Our target was the sulfurtransferase TusD homolog from Haemophilus influenzae: MRYVIAVKSPIYGKQGAFLAYQFAESLIKKEHEISQIFFFQDGVSNGNALVYPANDEVNLQKHWQMFSITYNVPLHLCVAASQRRGVVDNLTTPTTAHYNLAEGFTIAGLGEFIAASLNADRVITL

We started from this antibody Fv, with each chain numbered sequentially: VH: QVQLVQSGAEVKKPGASVKVSCKGSGYSLKDHPMHWVRQAPGQRLEWIGEILTEPNLDKYNQKFKGRVTLTVDISASTAYMELSSLRSEDTAVYYCARGIIINGQRAMDIWGQGTLVTVSS VL: DVVMTQSPLSLPVTPGEPASISCRSSQSLVNSYGNNLLNWYLQKPGQSPQLLIYGASNRASGVPDRFSGSGSGTDFTLKISRVEAEDVGVYYCMQNINLQDTFGQGTKVEIK

Every structure and outcome you'll meet here was predicted by computer, and none was measured.

In the first trial, heavy L57->M gave a loss in predicted affinity. The leucine, in CDR-H2, had rested against E25, M66, F67, T70 and Y71, a largely hydrophobic patch on the target's helices. Methionine kept all but target E25, while heavy L52 let go of target M66 and a few contacts formed elsewhere. Perhaps a compact, branched side chain fitted there better than a flexible one. The starting design remained the current lead.

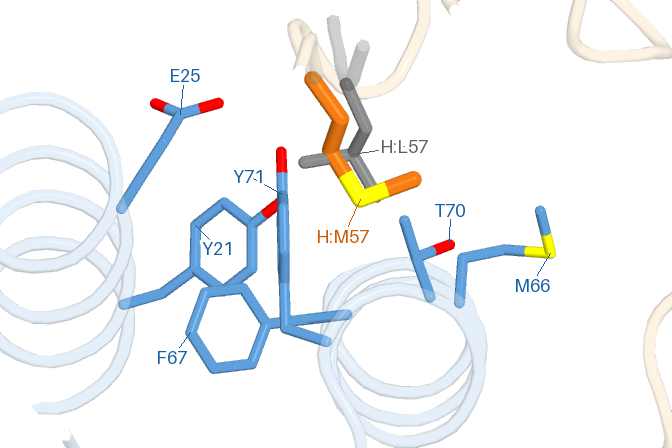
Heavy L57->M is shown by target M66, F67, T70 and Y71, with the old side chain gray, the new one orange and the target's residues blue. Each close-up shows one of several predicted models, with close polar atoms joined by dashes; the text goes by what most predictions agree on, which may be fewer bonds.

Next came heavy L57->Y, and its modelled binding was far weaker than the current lead's. The complex could not be placed reliably, so we had no new contacts to inspect. One guess is that the large ring and its hydroxyl could not fit where leucine had. We kept the leucine.

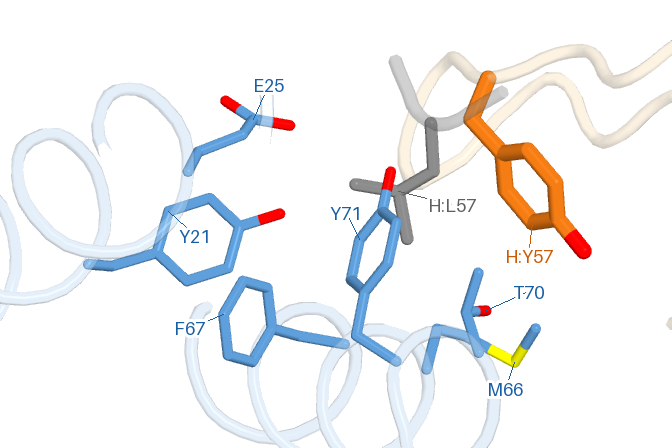
Heavy L57->Y is shown with target E25, M66, F67, T70 and Y71.

Per the model, heavy I101->M with light I97->W probably impaired recognition slightly. In CDR-H3, the isoleucine had touched target M66 and I69; methionine kept I69 but exchanged M66 for the polar Q65 and E103, possibly poorer company for a greasy side chain. In CDR-L3, tryptophan preserved the backbone hydrogen bond to target N72. Elsewhere, heavy D31 gained a salt bridge to target K62 and heavy L57 lost target E25. Neither swap could be blamed alone, and neither was kept.

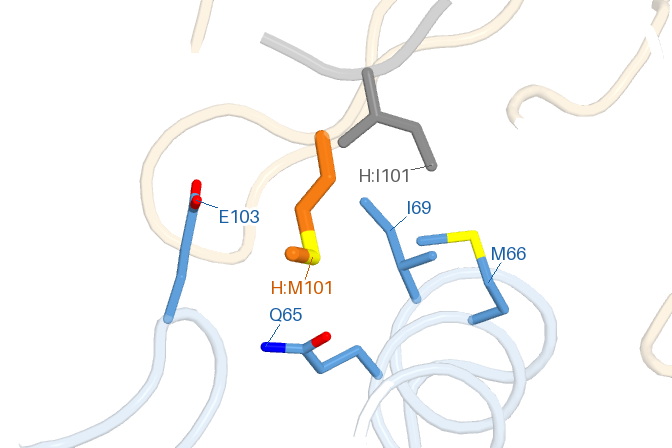
Heavy I101->M is shown with target Q65, M66, I69 and E103.

With heavy D58->I and heavy G104->F swapped in, the antibody was predicted to bind much like the current lead. Heavy position 58, in CDR-H2, still bonded to target Y71 through its backbone. The CDR-H3 glycine had only grazed target I69 and E103, whereas phenylalanine lay against both, plus Q65 and the target's own G104. Either that extra surface added little or the two swaps offset each other, and we stayed with the starting design.

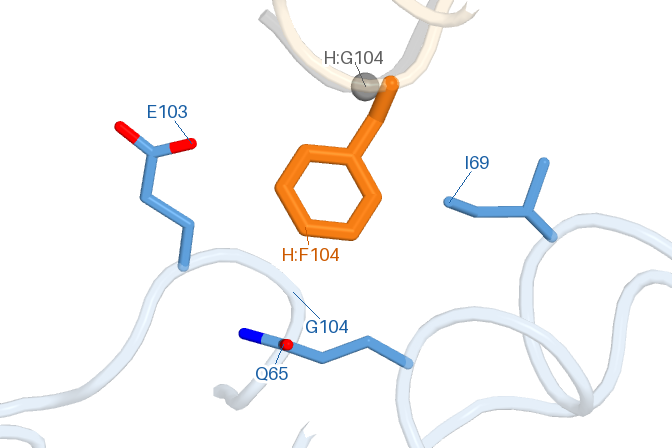
Heavy G104->F is shown with target Q65, I69, E103 and G104.

Heavy L52->V with light L99->W brought a drop in predicted affinity. Valine, in CDR-H2, still met target M66. In CDR-L3, leucine had leaned on target Y71, and tryptophan added target I28 and E33 and a hydrogen bond to the Y71 backbone. Heavy L57, however, lost target F67. The bulky ring may have won its contacts at the expense of the fit nearby, though the shorter valine could also have mattered. Both swaps were dropped.

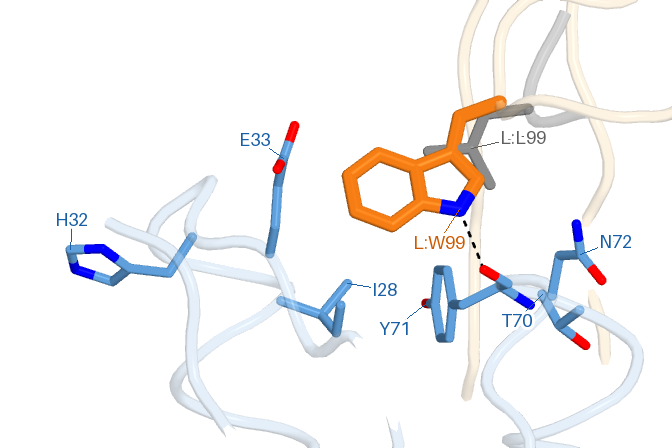
Light L99->W is shown with target I28, E33 and Y71.

Then we came to heavy P55->F with heavy G104->M, whose computed binding was stronger than the current lead's. The CDR-H2 proline had contacted target H63 and M66, and phenylalanine extended that to K62. In CDR-H3, methionine settled against target I69, E103 and G104, where glycine had hardly reached. Both plausibly buried more surface, since even lysine and glutamate offer hydrocarbon stems to lie against. Heavy N56 also gained a hydrogen bond to target E25, and heavy D58 a salt bridge to target K29, although heavy L52 and L57 each lost a contact. The credit belonged to the pair, and both entered the current lead.

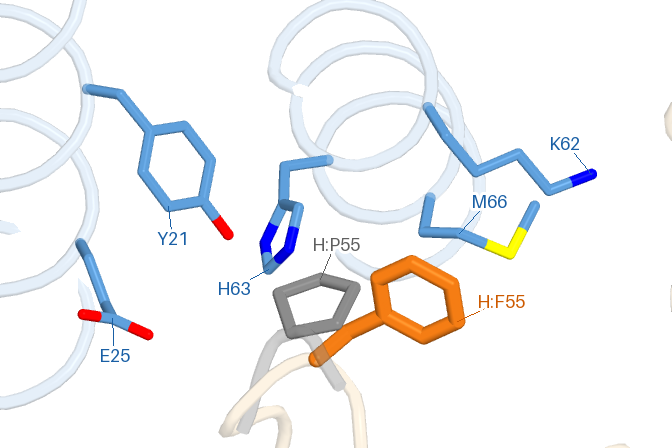
Heavy P55->F is shown with target K62, H63 and M66.

According to the model, heavy D58->L probably hurt recognition. The backbone bond to target Y71 survived, but uncharged leucine could not form the salt bridge to target K29. The neighbors suffered too: heavy N56 lost its hydrogen bonds to target E25 and K29, and heavy L57 lost target F67. That suggested leucine had unsettled this stretch of the loop, and the aspartate stayed.

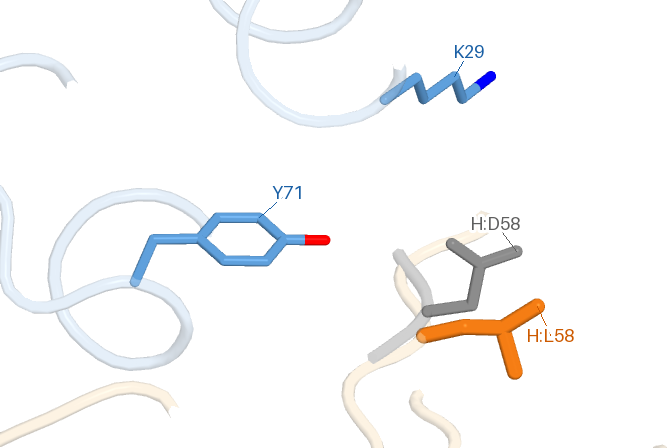
Heavy D58->L is shown with target K29 and Y71.

Once heavy D58->E and light Y33->G went in, expected binding ended up about level with the current lead's. Glutamate kept the charge and the bond to target Y71, yet lost the salt bridge, and heavy N56 again lost its hydrogen bonds. In CDR-L1, glycine gave up tyrosine's packing and hydrogen bond at target G104 and merely brushed T106. Next door, light S32 picked up target H76 and T106, perhaps compensating. We carried neither swap forward.

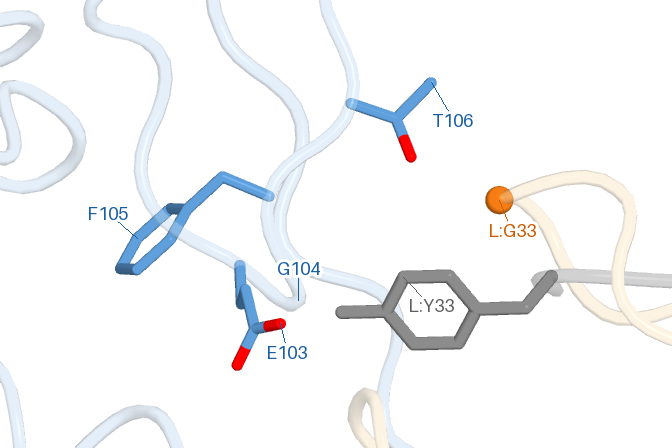
Light Y33->G is shown with target G104, F105 and T106.

Heavy D31->K yielded a gain in predicted affinity. This CDR-H1 position had no stable contact with the target before or after. Elsewhere, heavy L52 regained target M66 and heavy N56 lost its bond to target E25. The contacts did not really explain the result, though reversing a charge might alter longer-range electrostatics or the set of the loops. The lysine joined the current lead.

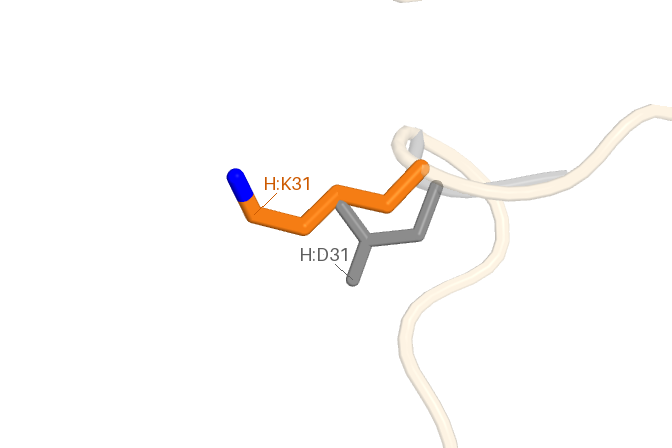
Heavy D31->K is shown, with no target residue near enough to draw.

The next trial paired heavy D58->H with light Y33->N, and modelled binding was on par with the current lead's. Histidine held the backbone bond to target Y71 without the salt bridge to K29. Asparagine stayed against target G104, as tyrosine had, and added hydrogen bonds to target T106 and the backbone of F105. Such bonds often just replace bonds to water, which may be why the pair brought no net benefit. The current lead stood.

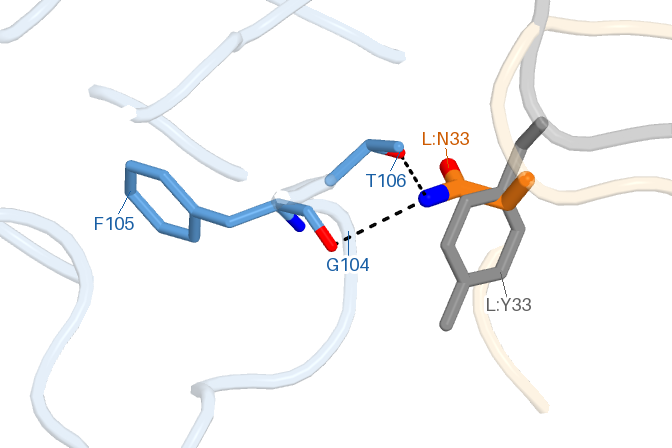
Light Y33->N is shown with target G104, F105 and T106.

By the model's account, heavy F55->L with light I97->S probably weakened recognition. Leucine retained target H63 and M66 but lost the ring's contact with K62, which formed a salt bridge with heavy E54 instead. Serine made the same backbone bond to target N72 as isoleucine. I would suspect the missing ring, though the swaps were not tested apart. Both were discarded.

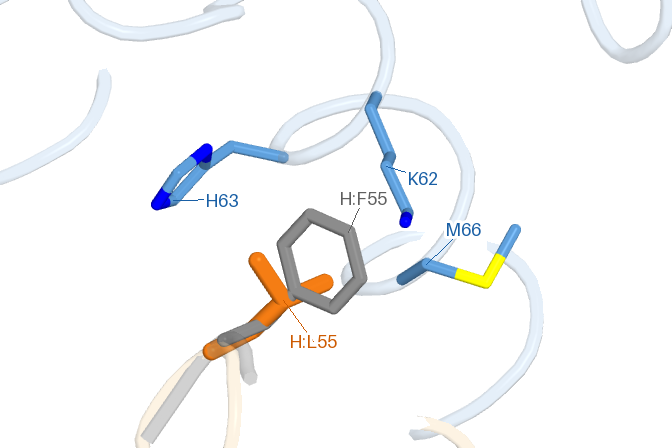
Heavy F55->L is shown with target K62, H63 and M66.

Swapping in light Y33->H and light I97->H left predicted binding about where it was. Light H33 kept tyrosine's contact with target G104, reached F105, and hydrogen-bonded to T106 and the G104 backbone. Light H97 maintained the backbone bond to target N72. Once again, extra polar contacts along this stretch came with no advantage, and the current lead was unchanged.

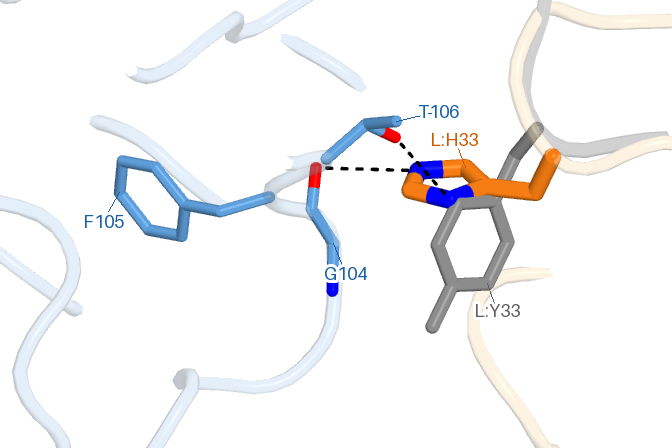
Light Y33->H is shown with target G104, F105 and T106.

Heavy N103->G with heavy R106->K produced a slight gain in predicted affinity. Both sat in CDR-H3, where glycine skimmed target E103 just as asparagine had, and lysine rested on target I69 just as arginine had. Heavy D58 actually lost its salt bridge to target K29, so the contacts offered no explanation; possibly glycine let the loop relax. Both swaps passed into the current lead.

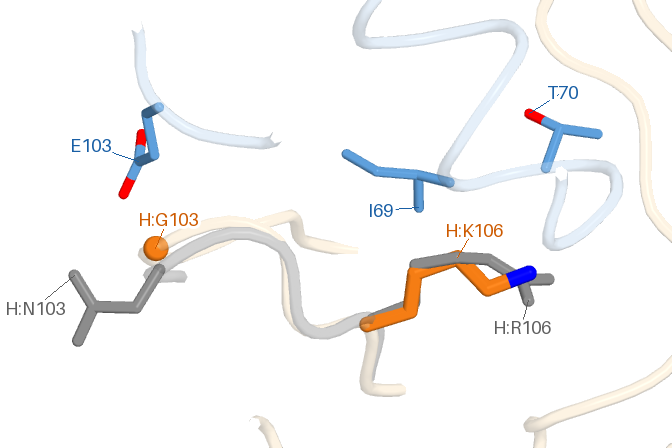
Heavy R106->K and heavy N103->G are shown with target I69, T70 and E103.

For heavy I101->V, computed binding roughly matched the current lead's. Valine, one carbon smaller and similarly branched, still reached target M66 and I69, which seemed to be enough. Heavy L57 lost its packing against target T70, and heavy K59 against target Y71, at no evident cost. We retained the isoleucine.

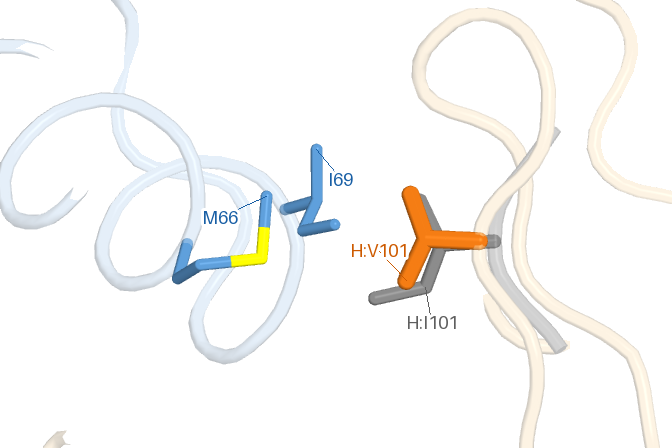
Heavy I101->V is shown with target M66 and I69.

In the model, heavy D58->L with light Y33->N probably impaired recognition a little. Both positions kept their contacts, the backbone bond to target Y71 and the packing against target G104. This time there was no salt bridge to lose, yet heavy N56 again parted from target K29 and heavy L57 from target F67, while heavy K59 came off target Y71. That hinted once more at leucine disturbing its neighbors, and neither swap was kept.

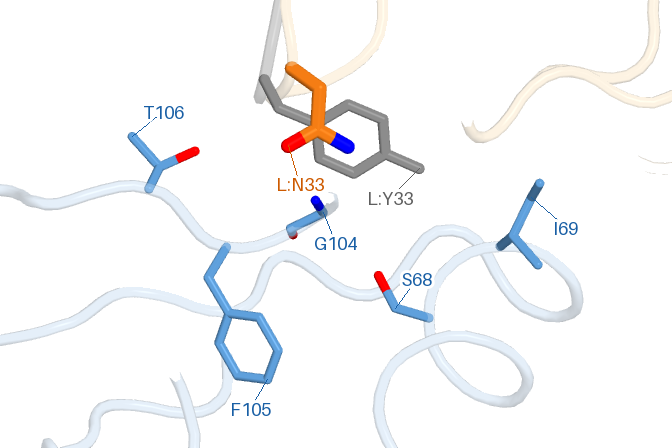
Light Y33->N is shown with target I69, G104, F105 and T106.

So the best design overall carried heavy D31->K, P55->F, N103->G, G104->M and R106->K, with the light chain untouched. Its interface was modelled with confidence, and it was predicted to bind far better than the start.

Here is its sequence: VH: QVQLVQSGAEVKKPGASVKVSCKGSGYSLKKHPMHWVRQAPGQRLEWIGEILTEFNLDKYNQKFKGRVTLTVDISASTAYMELSSLRSEDTAVYYCARGIIIGMQKAMDIWGQGTLVTVSS VL: DVVMTQSPLSLPVTPGEPASISCRSSQSLVNSYGNNLLNWYLQKPGQSPQLLIYGASNRASGVPDRFSGSGSGTDFTLKISRVEAEDVGVYYCMQNINLQDTFGQGTKVEIK

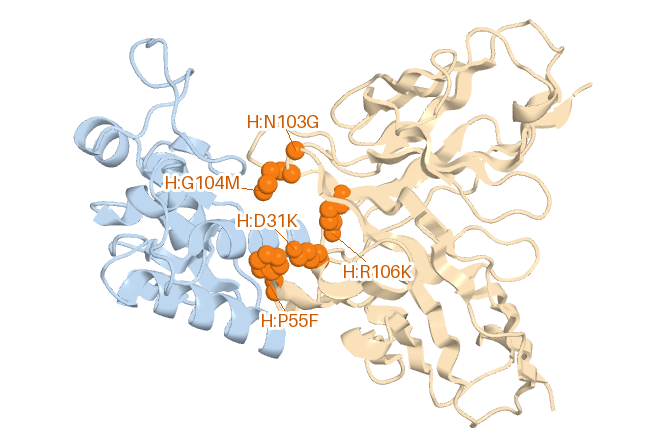
The whole final complex is shown, with the target pale blue, the binder pale orange and the side chains that differ from the start as orange spheres.

What, then, did this target want? The predictions favored hydrophobic cover along the target helix running from K62 to Y71. That meant leucine at heavy 57, reaching target F67, and a branched isoleucine or valine at heavy 101, against target M66 and I69. They also favored phenylalanine at heavy 55 together with methionine at heavy 104, with the leucines at heavy 52 and light 99 left in place. Lysine at heavy 31 helped, as did, slightly, glycine at heavy 103 paired with lysine at heavy 106, for reasons the contacts left open.

Around that core, heavy N56, heavy D58 and light I97 held target K29, Y71 and N72 through their backbones, and light 33 appeared tolerant of several side chains. The predictions argued against methionine and especially tyrosine at heavy 57, against leucine at heavy 58, and against the pairs that shrank heavy F55 or put tryptophan in CDR-L3. Above all, they favored preserving the fit on that helix over collecting hydrogen bonds around its edge.